# Nanobody substitutions against a bacterial TIGR04076 family protein

Target, a bacterial TIGR04076 family protein: MNAKVKITVLKRLVHKEFLEKFAESVWPPCERLSENQEFISENVNMPDGFCSWAWTDIQKYVMTLARGGNFRGTKPGLFITCCTDGYRPVIFKLERINGS

Starting binder, a 124-residue nanobody (VHH): QVQLVESGGGLVQAGGSLRLSCAASGRTSSINWIGWFRQAPGKEREFVAAIYLRSDFTYYADSVKGRFTISRDNAKNTVYLQMNSLKPEDTAVYYCAAIESYKLSKKAEKLDYWGQGTQVTVSS

The two are predicted to dock like this:
Amino acid sequence: MNAKVKITVLKRLVHKEFLEKFAESVWPPCERLSENQEFISENVNMPDGFCSWAWTDIQKYVMTLARGGNFRGTKPGLFITCCTDGYRPVIFKLERINGS
Amino acid sequence: QVQLVESGGGLVQAGGSLRLSCAASGRTSSINWIGWFRQAPGKEREFVAAIYLRSDFTYYADSVKGRFTISRDNAKNTVYLQMNSLKPEDTAVYYCAAIESYKLSKKAEKLDYWGQGTQVTVSS
Repeated sequence: MNAKVKITVLKRLVHKEFLEKFAESVWPPCERLSENQEFISENVNMPDGFCSWAWTDIQKYVMTLARGGNFRGTKPGLFITCCTDGYRPVIFKLERINGS
Repeated sequence: QVQLVESGGGLVQAGGSLRLSCAASGRTSSINWIGWFRQAPGKEREFVAAIYLRSDFTYYADSVKGRFTISRDNAKNTVYLQMNSLKPEDTAVYYCAAIESYKLSKKAEKLDYWGQGTQVTVSS
């Protein structure tokens, strides 16, 4: 049985220095997700309303947690990760929660 | 159908300060950004600063970062550019621009809504 994994949006970053050096346009922080927004992944499925781009970046960590795995250097059942938007990464906290 | 009116320009000594205002009117509900551009004699219009109206996210050109501050008054549909520590090279006509896209182009030729401009002159 796969445990549930809670996904929390911690921060929506913008690397302004990279926008200045490399971009022809400026973007605001990601509008798909809001800071402190929470989602629950059940059976390693993408939650309703989650960003599909970010899901492809983080699904492997969700799967690891859901199957009882842990990551070295981080508290058991916990992982901090991000989407791969190099200008505007969104930082996520992943937490295993049992179906209790 | 967006109208932009700049004010607050003038003559100031180097090291001084000015505050520019940009009052937006008309169909402003579709506007995502208000920005400032400037044009010195014989030069192309260049990006200065912008504010994203949905979240007040701000962005500045490197040449003005730390000296200029963009802000707004939501109740009045007015955007301000506070210009501190002014230098002679800041001398230009300053233009307010309104942008409907969530993505702000830094290229002035791709923007359609402009104010009339206000002159800022910084004497040495």

The site comprises the target's helical residues K16, L19 and E20, together with loop residues V14, A23 through P29, and E31. The binder meets it with W33 from CDR1, Y52, F57, T58 and Y59 from CDR2, framework residue D62, and the CDR3 stretch from Y102 to K107. Numbering runs sequentially along each chain, without an antibody scheme.

All structures and binding outcomes here are computed from models of the complex, and none is measured. Each variant is built on and compared with the reference, the best design up to that point.

## S105T

With S105T, the binder is predicted to bind more weakly than the reference. S105 in CDR3 only grazes the target's E24 and S25, and the variant cannot be placed reliably on the target. Threonine's branching might disturb the loop, but such slight contacts do not explain the loss. The starting design remains the reference.

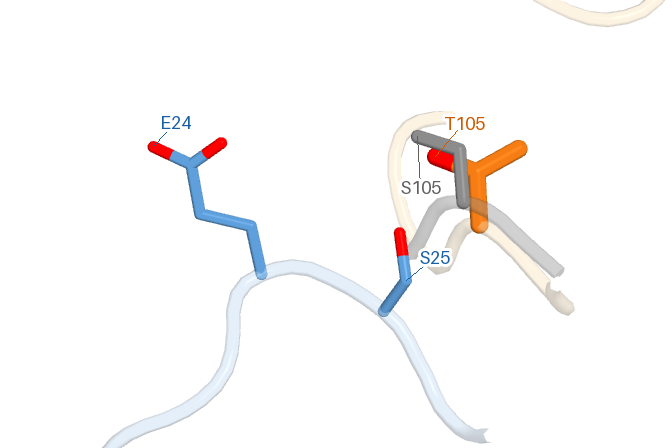
S105T beside target E24 and S25, with the old side chain in gray, the new one in orange and target residues in blue. Throughout, dashed lines are the polar contacts of just the one model drawn; the text counts only contacts that most of the models share.

## T58V and Y59N

If T58V and Y59N are made, the binder is expected to bind worse. In the reference, T58 hydrogen-bonds through its backbone to target K16, while Y59 lies against K16, L19, E20 and V26 and hydrogen-bonds to E20. Valine retains the backbone groups, but asparagine is too small to cover the ring's footprint. That makes Y59N the likelier cause, though the substitutions are not separated and the modelled complex is uncertain. Neither is kept.

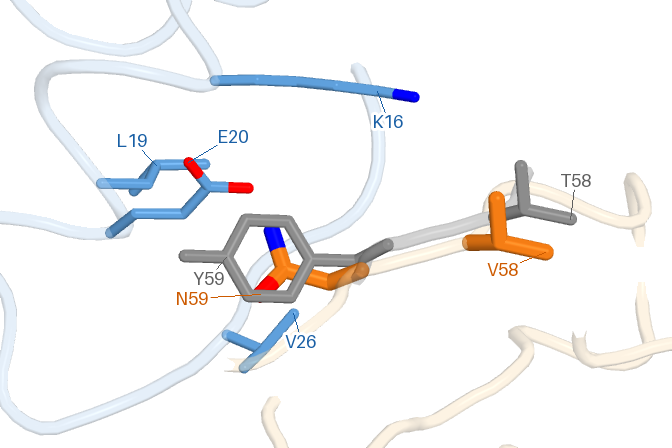
T58V and Y59N with target K16, L19, E20 and V26.

## W33T

Following W33T, predicted binding is weaker. The binder's W33 rests on target V26, W27 and P28, a largely nonpolar stretch well suited to a broad indole ring. The variant has no dependable binding geometry, plausibly because threonine leaves much of that surface uncovered. W33 stays.

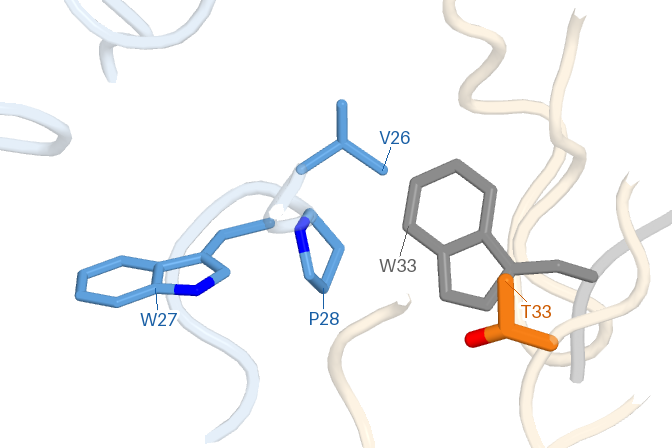
W33T with target V26, W27 and P28.

## Y52N and F57Y

The Y52N and F57Y variant is predicted to be far less able to bind. Binder Y52 contacts target P28 and hydrogen-bonds to E31, and F57 covers V14, K16, P28 and P29. Aromatic faces pack well against proline. Asparagine removes one such face, while tyrosine adds a hydroxyl near mostly nonpolar groups. Either could contribute, and no trustworthy complex emerges to distinguish them. Both are dropped.

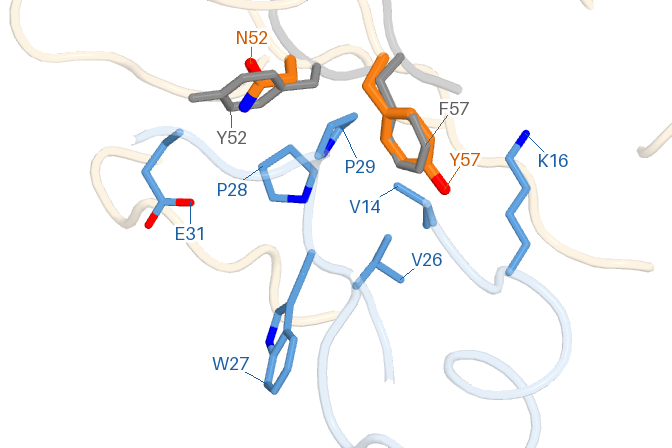
Y52N and F57Y with target V14, K16, P28, P29 and E31.

## Y59M and S105T

Combining Y59M and S105T gives weaker predicted binding than the reference, and the binder's placement is unresolved. Methionine is hydrophobic, but lacks the flat ring that Y59 sets against target K16, L19, E20 and V26. Because S105T is already unfavorable alone, this result says little about methionine itself. The reference is unchanged.

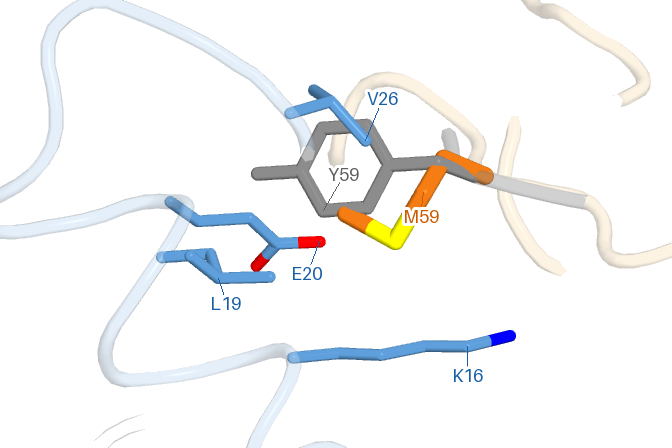
Y59M with target K16, L19, E20 and V26.

## Y59F

If Y59F is made, the binder is expected to bind better. F59 keeps the packing against target K16, L19, E20 and V26 while giving up tyrosine's hydrogen bonds to E20. Elsewhere, the salt bridge from binder K107 to target E24 disappears. The ring therefore seems to be what matters at 59, and the hydroxyl's bonds may not repay the cost of removing it from water. This variant becomes the reference.

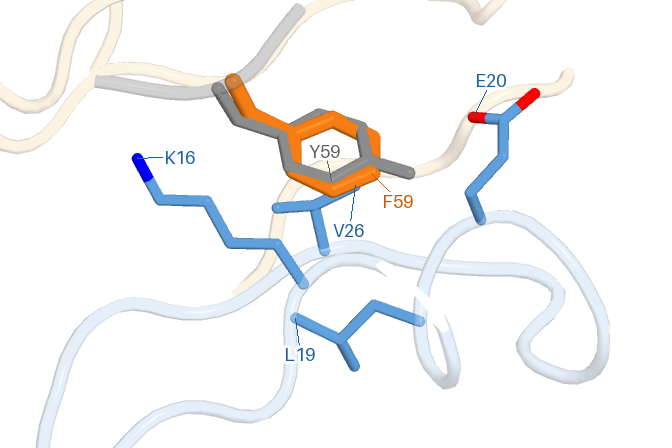
Y59F with target K16, L19, E20 and V26.

## F59G and L104K

Following F59G and L104K, predicted binding is much weaker, with no settled position for the binder. Glycine removes all the side-chain packing of F59 and loosens the backbone. L104 pairs its backbone with that of target V26, a bond lysine could still make, though it would bring a charge beside a nonpolar residue. Losing the ring is a plausible cause, but it is not isolated. Neither substitution is retained.

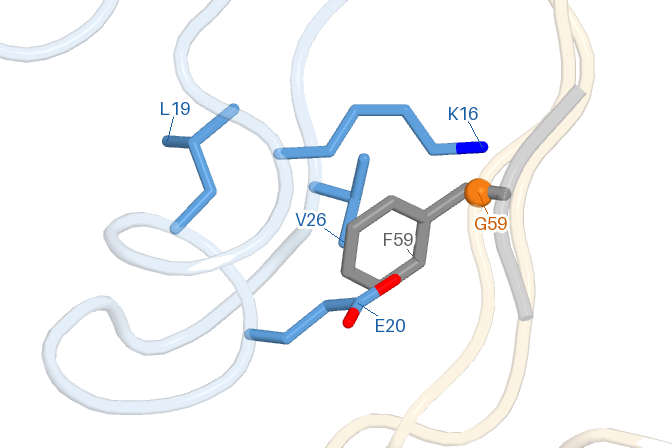
F59G with target K16, L19, E20 and V26.

## K106I

The K106I variant is predicted to be far less able to bind. Binder K106 hydrogen-bonds to the backbone of target L19, E20 and A23, pairs its own backbone with E24, and packs against E24 and V26. Lysine's long chain can deliver an ammonium group to the carbonyls exposed where a helix ends. Isoleucine has neither the reach nor the donor, which probably explains why no reliable complex forms in the model. K106 stays.

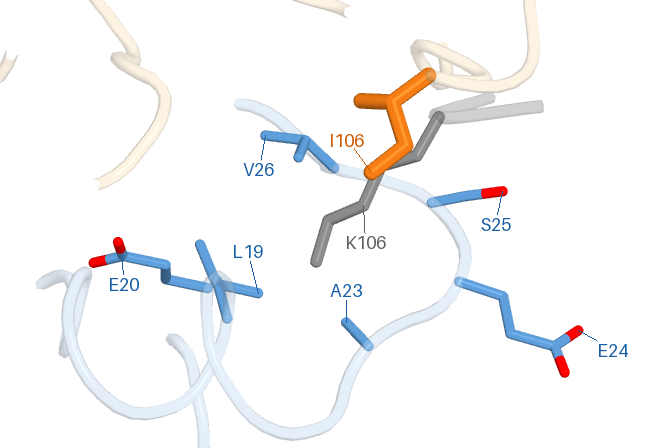
K106I with target L19, E20, A23, E24 and V26.

## Y52I and F59A

With Y52I and F59A, the binder is computed to bind far more weakly than the reference. Isoleucine cannot reproduce Y52's hydrogen bond to target E31, and alanine cannot span the patch under F59. The variant's orientation is uncertain, and the loss cannot be divided between the two missing rings. Both residues remain as they were.

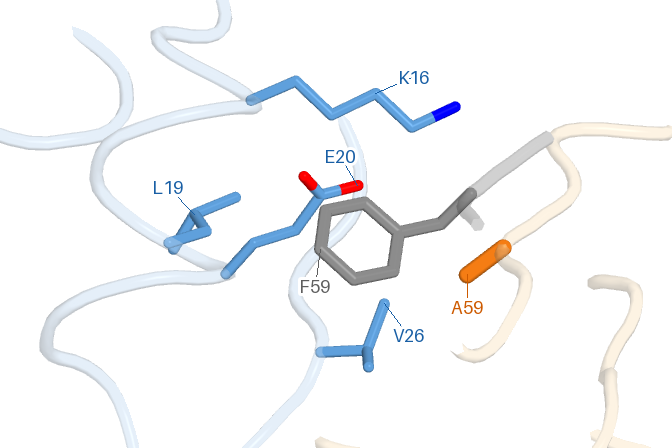
F59A with target K16, L19, E20 and V26.

## K103H and K106L

If K103H and K106L are made, the binder is expected to bind worse. Binder K103 lies along target S25 and W27, and histidine is shorter and more rigid. Leucine at 106, like isoleucine, has no side-chain donor for the target's carbonyls. The model offers no firm arrangement, so the resemblance to K106I is only suggestive. The pair is set aside.

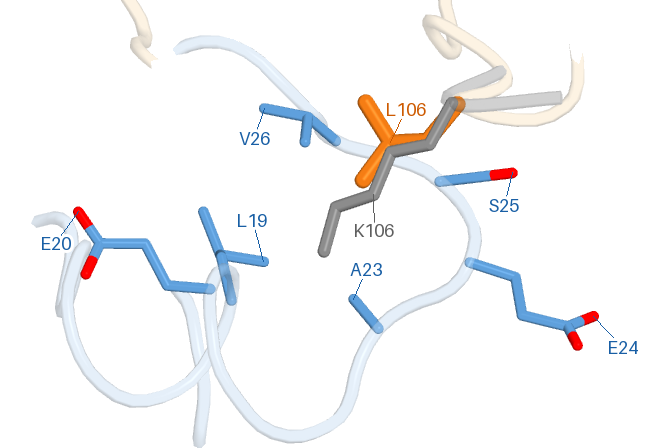
K106L with target L19, E20, A23, E24 and V26.

## Y102R and L104F

Following Y102R and L104F, predicted binding is stronger. In the reference, binder Y102 touches target W27, P28 and E31 and hydrogen-bonds to R88. R102 exchanges these contacts for a salt bridge to E31. F104 preserves the backbone bond to V26, and binder K107 regains its packing and salt bridge with E24. Better charge pairing with the target's glutamates is a reasonable explanation, although neither substitution can be credited alone. Both enter the reference.

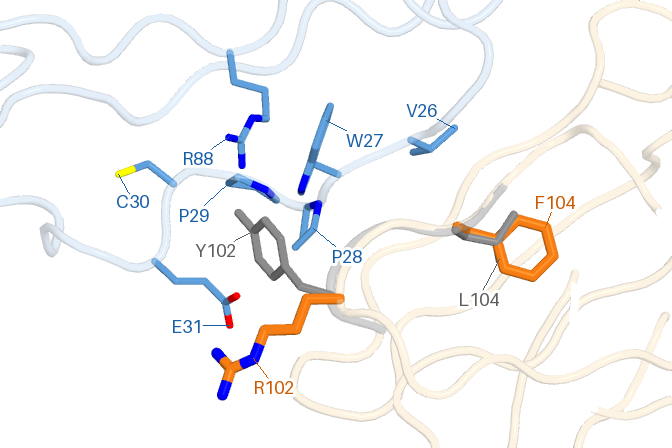
Y102R and L104F with target V26, W27, P28, E31 and R88.

## K103F and K106M

The K103F and K106M variant is predicted to be less able to bind. F103 keeps contact with target W27 but loses S25. M106 retains the backbone pairing with E24 and packs against E24, S25 and V26, yet the hydrogen bonds to L19, E20 and A23 are gone. Methionine thus seems to supply lysine's shape without its polar tip. This agrees with K106I, though K103F may share the cost. Both lysines stay.

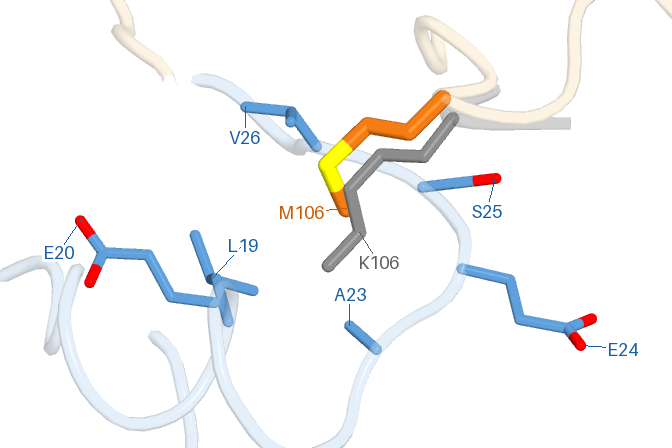
K106M with target L19, E20, A23, E24, S25 and V26.

## F104S and S105K

With F104S and S105K, the binder is computed to bind far more weakly than the reference, and its placement is unclear. Serine could in principle keep the backbone bond from 104 to target V26, and S105 has only marginal contact with E24 and S25 to lose. The contacts therefore offer no direct explanation, although a change in CDR3 shape is possible. Neither is carried forward.

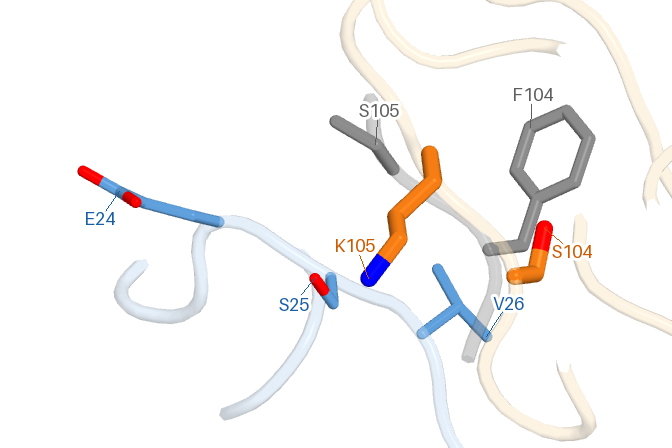
F104S and S105K with target E24, S25 and V26.

## W33I and R102Y

If W33I and R102Y are made, the binder is expected to bind much worse. Isoleucine shrinks the surface that W33 presents to target V26, W27 and P28, and tyrosine forfeits the salt bridge from 102 to E31. No convincing complex is obtained. Earlier references accommodate Y102, whereas W33T is unfavorable alone, so the missing indole is probably a major part of the loss. The reference stands.

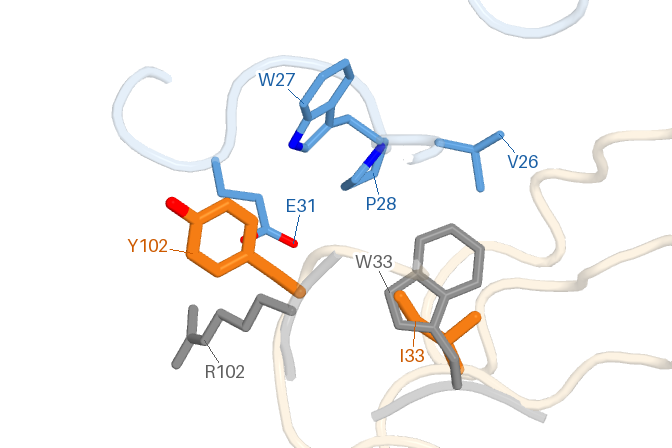
W33I and R102Y with target V26, W27, P28 and E31.

## F57H

Following F57H, predicted binding is about as strong as before. H57 touches only target P29, giving up V14, K16 and P28. Meanwhile, binder F59 picks up W27, and Y60 and K65 engage E20 through a backbone hydrogen bond and packing, respectively. Binder D62 loses its contact with E20, easing a clash of like charges. These adjustments may offset the lost packing. With no clear gain, F57 is retained.

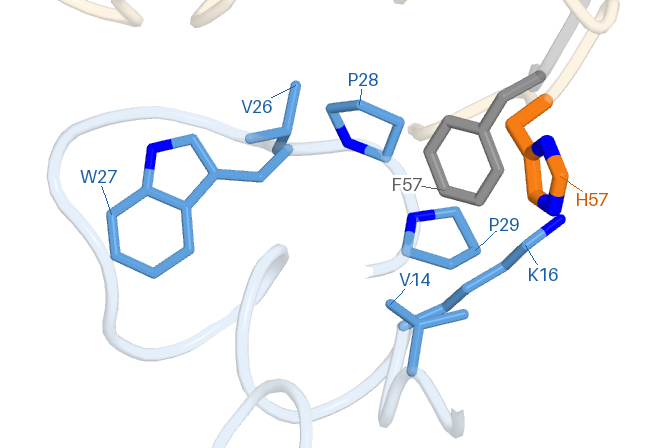
F57H with target V14, K16, P28 and P29.

## I99V and F104I

The I99V and F104I variant is predicted to be better able to bind. Neither isoleucine nor valine at 99 makes lasting contact with the target, and I104 keeps the same backbone bond to target V26. The contacts do not account for the gain. Isoleucine's preference for extended backbones could help at 104, or V99 could alter how CDR3 sits, but the two are not tested separately. Both join the reference.

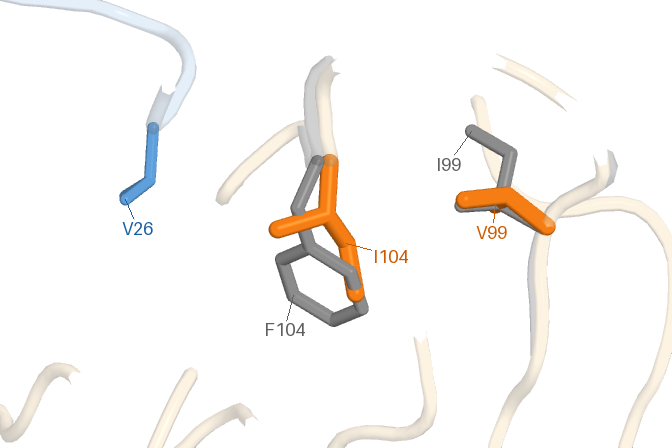
I99V and F104I with target V26.

## F59V and S105T

With F59V and S105T, the binder is computed to bind far more weakly than the reference. V59 reaches only target E20, losing K16, L19 and V26. Binder K106 also loses its packing on V26, and D62 its packing on E20.

New contacts appear: T105 hydrogen-bonds to the backbone of target E24, F57 touches L19, Y60 makes a backbone bond to E20, and K65 forms a salt bridge with E20. They apparently do not make up for the missing ring, though S105T may add a penalty of its own. Neither substitution is kept.

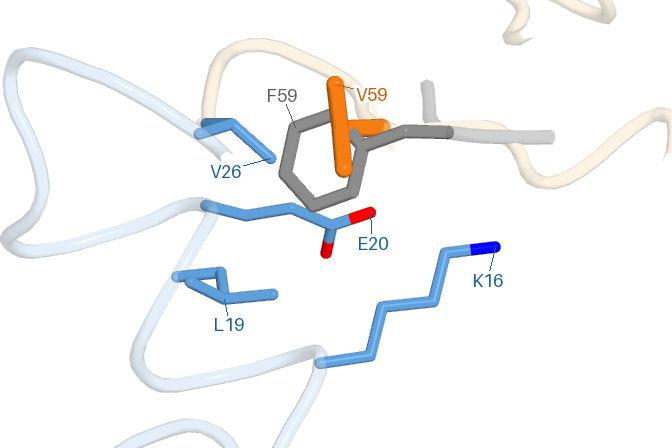
F59V with target K16, L19, E20 and V26.

## The resulting design

The best design carries Y59F, I99V, Y102R and L104I, the last reached by way of phenylalanine. It is predicted to bind far better than the starting binder, with moderate confidence in the modelled interface.

Final sequence: QVQLVESGGGLVQAGGSLRLSCAASGRTSSINWIGWFRQAPGKEREFVAAIYLRSDFTFYADSVKGRFTISRDNAKNTVYLQMNSLKPEDTAVYYCAAVESRKISKKAEKLDYWGQGTQVTVSS

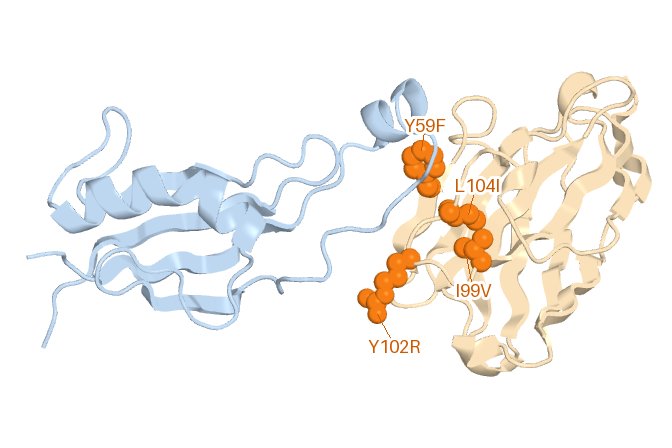
The whole final complex, with the target in pale blue, the binder in pale orange and side chains that differ from the start as orange spheres.

## What the target asks of a binder

The predictions favor aromatic coverage of the target's nonpolar surfaces. Binder W33 covers V26 to P28, and F59 spans K16, L19, E20 and V26, where phenylalanine outperforms tyrosine. Y52 suits P28 and E31, although it is only replaced alongside other residues. Position 57 accepts histidine about as well as phenylalanine.

In CDR3, they favor lysine at 106 for the target backbone at L19, E20 and A23, with R102 and K107 pairing with E31 and E24. Position 104 bonds to V26 through its backbone and carries a sizeable hydrophobic side chain in every reference. The support for R102, I104 and V99 comes from paired substitutions, as does the case for keeping K103 against S25 and W27.

The predictions argue against smaller, nonaromatic residues at 33 or 59, nonpolar replacements at 106, and threonine at 105. Added polar contacts are no guarantee of better predicted binding, especially when ring packing is lost along the way.